Designing a Minibinder for a Halomarina DUF5830 Family Protein

The starting design is a helical minibinder of 79 residues that takes up no well-defined position on its target, a DUF5830 family protein from Halomarina. All structures here are modeled, and every effect on binding is a prediction drawn from them rather than a measurement.

Target sequence, possibly one domain of the protein: MSDETVELGVQLLERLEHEELSLAEVVDRLETITSDPTTTRTILDTAEKRGIVDREDGIIRPTGGRFLRFQSEVVEKKGDFTCRRCGASISTGYFMRLQAGEHGPFGSSCIRKVTGRES

Starting binder: SLKEYKELISLLKEYVKTRDKKVAKKIKKFGISKKDLEKYVEEFSDWDVSENTIVYIILKFMYRQGKLSKKFKNIFKLF

Structure prediction before any mutation:
Amino acid sequence: MSDETVELGVQLLERLEHEELSLAEVVDRLETITSDPTTTRTILDTAEKRGIVDREDGIIRPTGGRFLRFQSEVVEKKGDFTCRRCGASISTGYFMRLQAGEHGPFGSSCIRKVTGRES
Amino acid sequence: SLKEYKELISLLKEYVKTRDKKVAKKIKKFGISKKDLEKYVEEFSDWDVSENTIVYIILKFMYRQGKLSKKFKNIFKLF
């Protein structure tokens, strides 16, 4: 379990725009970062301890207020990528510029869905 | 197959609820070792969510970690 991976996951949760998510929906977002169940649990527990999310009866509510600024905090790169959300081949990859590092690549639709900007 | 997907989901729900060794033996027929089954169930056993949600999460991690046959790729459509 890497401290950098945990911080990246917590920072992803900090940027979510959803009013609420089920636990399954949170796990779906965190799987873009890690496939390890212990790490996934640690991310969620840490985010809760830091007040980044509230957890009640299997519902996760991000506290919000630090949404990604897509013009300055999303980096577009041309290349040959595999989207971390859906697994599709893409020629343009979008990366979240988080404090702990870049997270991606995603297709343009998938980065909006992960963050909750689109449903 | 849909029949296999439904059977596996049902057995996993029963195992989460009962921890019955006989159910774990039946689950082994799907290529899931007792060791892996116990690991994933124990990791999430203190989460206060439905058995259906726990089973979804367990299957997802098993699939991503190469512990679930790829023939179950579409099992997630039942959730």

Each candidate is made from, and compared with, the best design so far, called the template. Mutations are always in the binder.

1. E43K is a predicted loss. It reverses a charge on the binder's third helix, but neither version docks convincingly, so contacts cannot explain the difference. The template is unchanged.

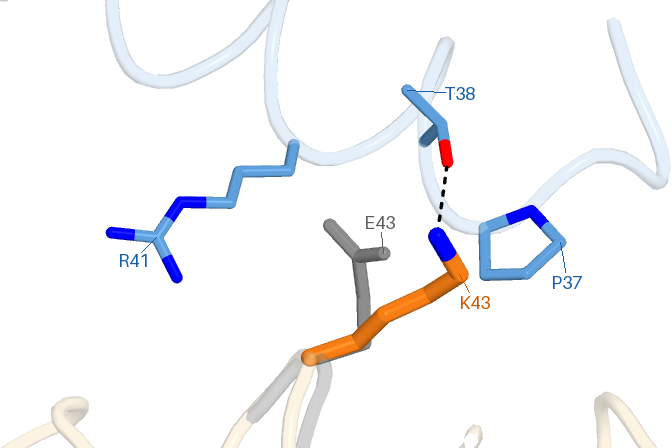
E43K near target P37, T38 and R41; in the close-ups, the old side chain is gray, the new one orange and target residues blue. Each close-up shows one of several predicted models, with close polar atoms joined by dashes; the description keeps to bonds found in a majority of the models.

2. I57K is less likely to bind, by the model, and is dropped. A hydrophobic side chain on the fourth helix becomes charged, again with no reliable binding mode to interpret.

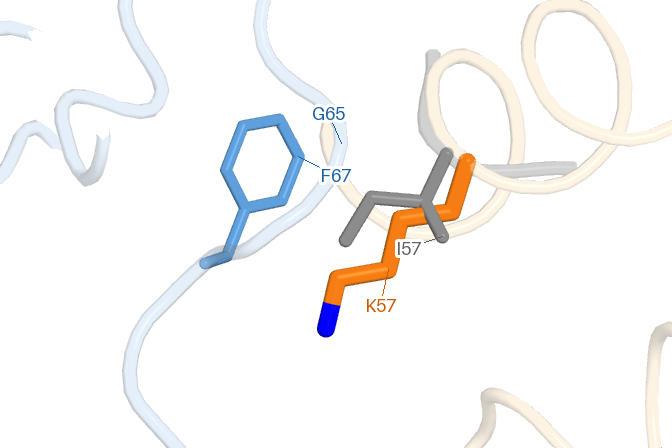
I57K near target G65 and F67, with the old binder laid onto the new pose.

3. R64L is a large predicted gain. The binder now settles on the target, with L64, on the fourth helix, resting against target S35. A compact nonpolar side chain probably fits here more easily than a long, charged one. This candidate becomes the template.

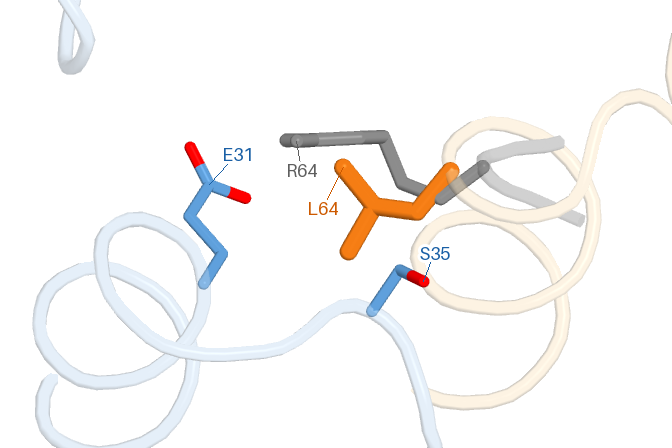
R64L with target E31 and S35.

4. V49D leaves predicted binding about the same. In the loop between the third and fourth helices, valine touches target G58, whereas aspartate finds no lasting partner. Binder Y40 and E43 also lose packing, but F44 gains contact with target P37, and W47 with target T40 and R55. These shifts may cancel out. The template keeps V49.

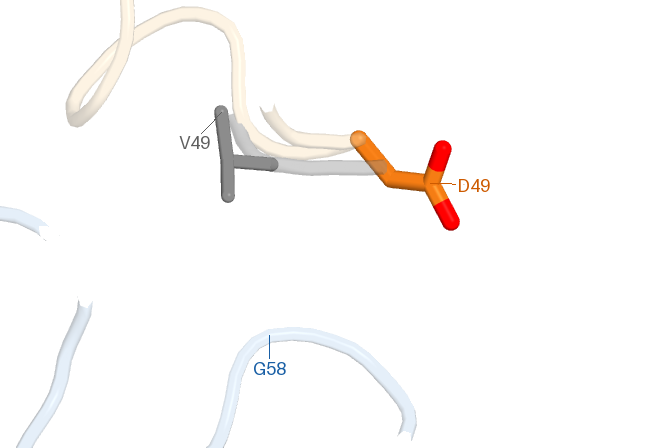
V49D with target G58.

5. W47F+F61M is predicted to bind more tightly. In the loop, tryptophan covers target L23, L44, R55, G58 and I60, while phenylalanine lies against L23, R41 and R55. On the fourth helix, methionine keeps only P37 and T40 from a patch that also included target V27, S35 and D36. Binder F44 moves from target L23 and R41 to P37 and T40, and binder K39 gains a salt bridge to target D36. Smaller side chains may let the third helix seat better, though this candidate cannot separate the two mutations. Both enter the template.

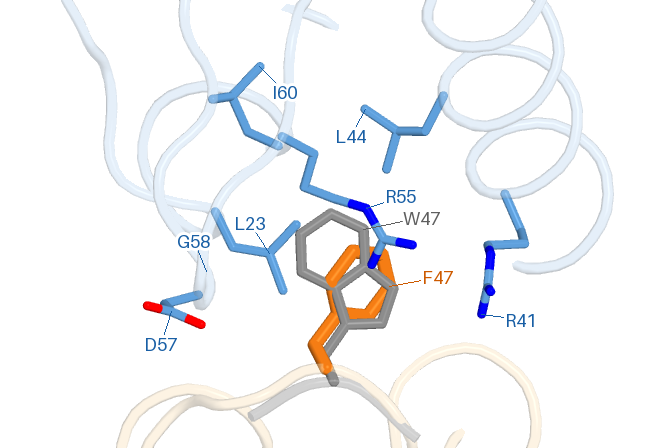
W47F with target L23, R41, L44, R55, G58 and I60.

6. L64M is computed to be unfavorable. In this template, leucine nestles against target E31 and S35, whereas methionine only grazes S35. The branched shape seems to fill the spot better than a flexible chain, and L64 stays.

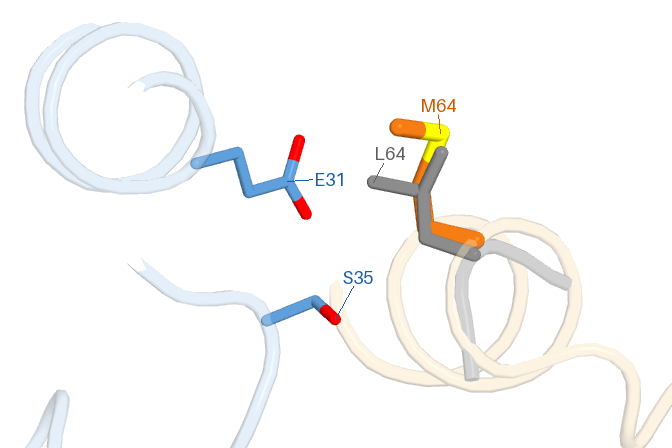
L64M with target E31 and S35.

7. K39H+V49I is predicted to bind much more weakly. On the third helix, histidine still touches target P37 but trades lysine's salt bridge with D36 for a hydrogen bond to T38. Binder E43 loses its own hydrogen bond and packing there. Isoleucine keeps valine's contact with target G58 but loses L23. Either mutation could be responsible, and neither is kept.

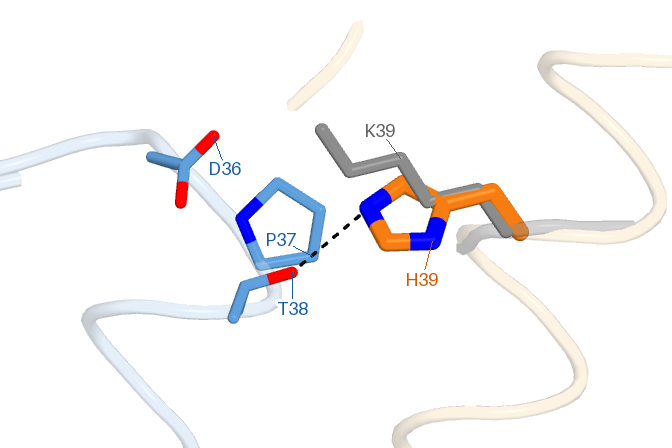
K39H with target D36, P37 and T38.

8. I57L+M61L is far inferior by the score. L57 meets the same target residues as isoleucine: L23, A24 and V27. L61 keeps target P37 but leaves T40 for V27, E31 and S35. Meanwhile, binder F44 loses target P37, and binder Y56 its packing against target D28. Both mutations preserve hydrophobicity, so shape is the likelier problem. The pair is discarded.

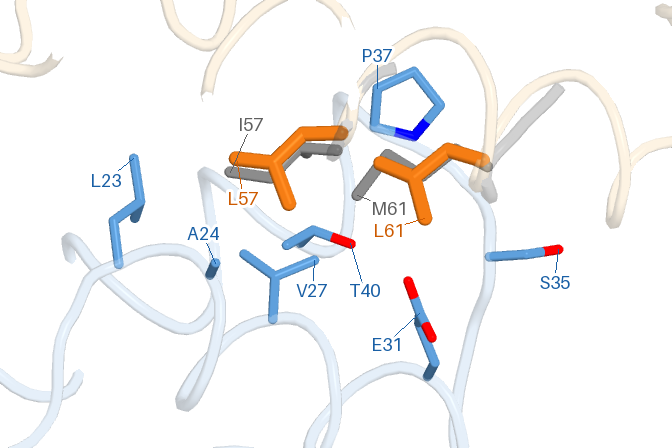
I57L+M61L with target L23, A24, V27, E31, S35, P37 and T40.

9. Y40R+E43R is a large predicted loss. In the template's third helix, Y40 leans on target P37, while E43 lies along P37, T38 and R41, hydrogen bonding to T38 and, through a backbone interaction, to R41. With both arginines, no dependable binding mode remains. Repulsion from target R41 is a plausible contributor, consistent with E43K, but Y40R may matter too. The template stands.

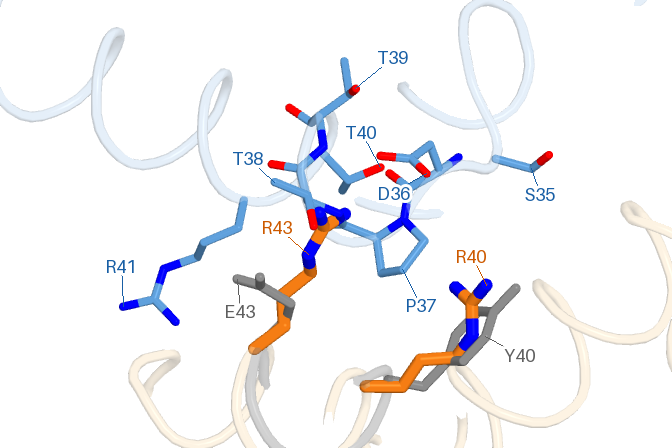
Y40R+E43R near target P37, T38 and R41, with the variant laid onto the template's pose.

10. F44L+M61R is much less likely to bind, by the model. F44 on the third helix and M61 on the fourth both press against target P37 and T40, and the candidate has no well-defined placement. Shrinking one side chain and charging the other probably disrupts this shared nonpolar packing. Neither mutation is retained.

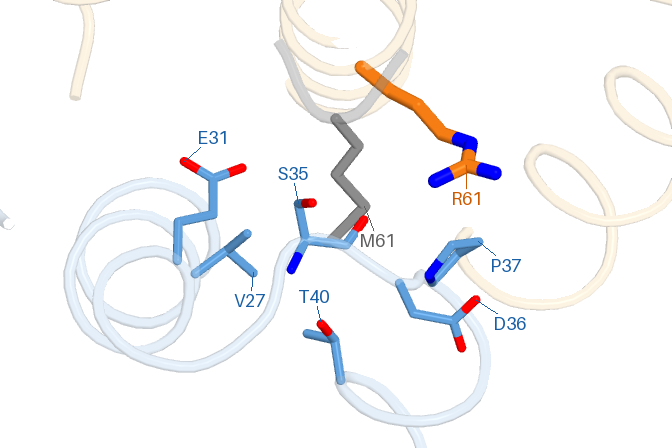
M61R near target V27, P37 and T40, with the variant laid onto the template's pose.

11. E42N+T53Q is a predicted gain. Position 42, on the third helix, has no lasting target contact with either side chain. On the fourth helix, T53 only brushes target A24, while the longer glutamine packs against it and hydrogen bonds to the backbone of L23 and A24. That added reach is the apparent explanation, although removing the charge at 42 could contribute. The template takes both mutations.

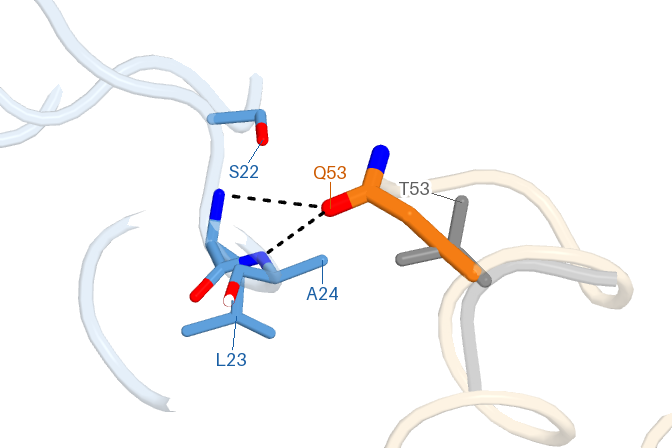
T53Q with target S22, L23 and A24.

12. M61F is computed to be strongly unfavorable. The restored ring adds target V27, S35 and D36 to methionine's P37 and T40, and binder F47 and Q65 gain contacts too. However, binder K39 loses target D36 and P37, and binder F44 loses target T40. The rigid ring may displace the third helix, so touching more of the target need not mean fitting it better. This single mutation supports keeping M61.

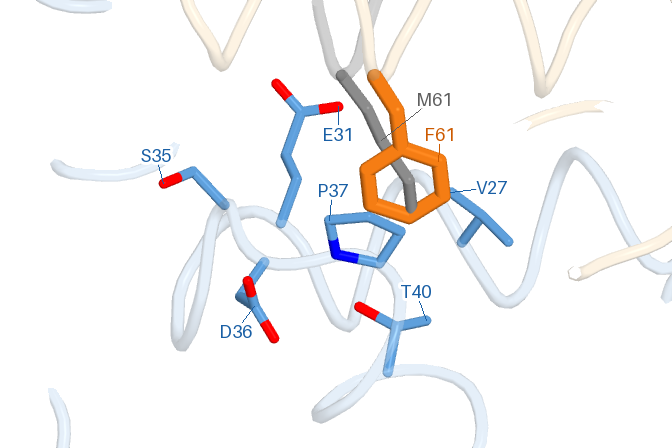
M61F with target V27, S35, D36, P37 and T40.

13. V49T is predicted to bind far more weakly and is rejected. Threonine has nearly valine's shape, with a hydroxyl in place of a methyl, yet it barely reaches target L23 and G58, where valine packs. This template appears to depend on that nonpolar contact. The earlier one may have tolerated aspartate because it still had W47 covering the same target residues.

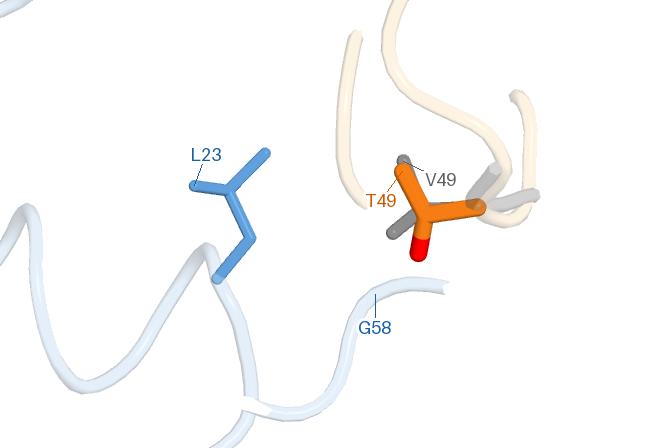
V49T with target L23 and G58.

14. E43H is computed to be roughly neutral. Histidine reproduces glutamate's packing and hydrogen bonds around target P37, T38 and R41, suggesting that negative charge is not required here. The salt bridge from binder K39 to target D36 disappears at little apparent cost, so its loss alone is unlikely to explain candidates 7 and 12. E43 remains.

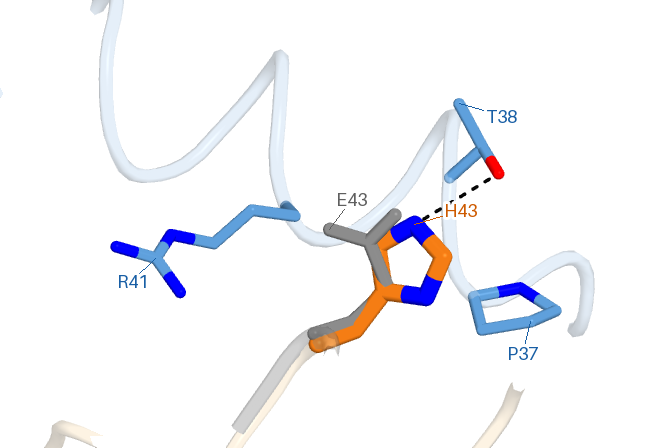
E43H with target P37, T38 and R41.

15. I58V makes no appreciable predicted difference. Neither side chain at this fourth-helix position keeps contact with the target, and the template retains isoleucine.

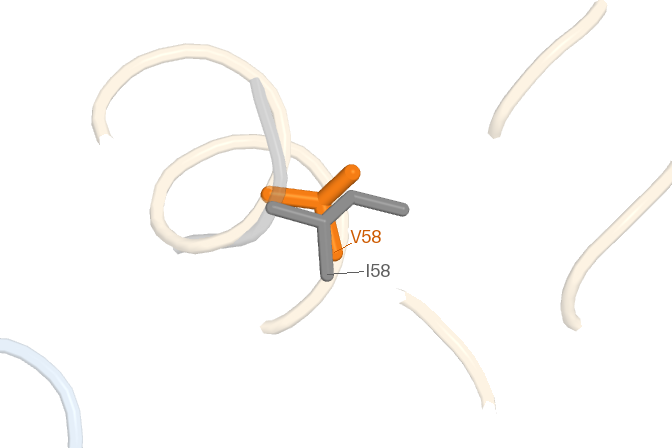
I58V, with no target residue close enough to be drawn.

16. F47N is far inferior by the score. Asparagine still touches target L23 and forms a hydrogen bond to R55, but the ring's packing against R41 and R55 is gone. Binder E43 also loses its packing against target R41. A small amide apparently cannot replace the broad face that an aromatic ring offers to arginine side chains. F47 stays.

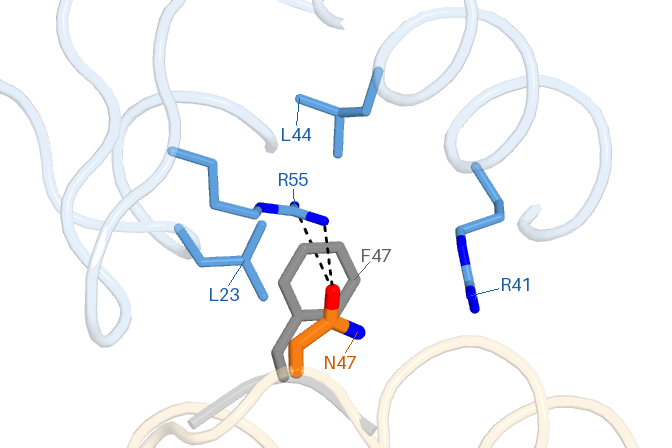
F47N with target L23, R41, L44 and R55.

The best design overall is candidate 11, which carries E42N+W47F+T53Q+F61M+R64L. It has a well-defined modeled interface and is far more likely to bind than the start, by the model.

Final binder: SLKEYKELISLLKEYVKTRDKKVAKKIKKFGISKKDLEKYVNEFSDFDVSENQIVYIILKMMYLQGKLSKKFKNIFKLF

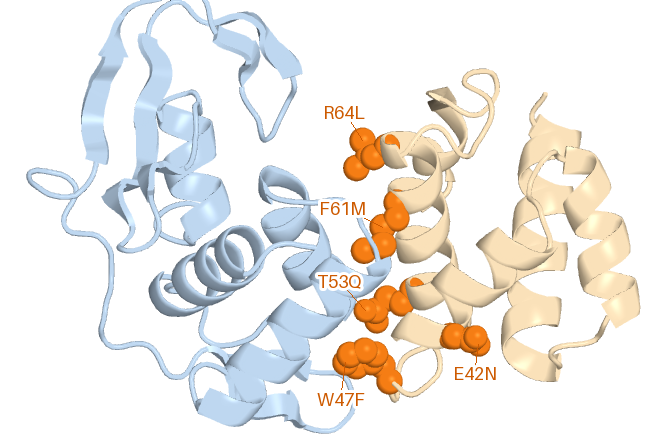
The final complex, with the target in pale blue, the binder in pale orange and side chains that differ from the start as orange spheres.

Against this target, the predictions favor closely fitted nonpolar packing bordered by polar contacts. Around target L23, they favor an aromatic ring at binder position 47 that also meets R41 and R55, with valine at 49. Target P37 and T40 suit flexible M61, and target E31 and S35 suit branched L64. Binder Y40, F44 and I57 add packing, although their roles in the docked design are probed only in paired mutations.

At the polar border, the modeled interface favors a side chain at 53 long enough to hydrogen bond to the backbone of target L23 and A24, and glutamate or histidine at 43 beside target T38. Binder D46 pairs with target R41, and binder Y56 and K60 engage the acidic patch of target D28 and E31, though none of these is tested by mutation. The predictions argue against lysine or arginine at 43, a ring at 61, small polar replacements at 47 or 49 in the final design, and assuming that one hydrophobic side chain can stand in for another.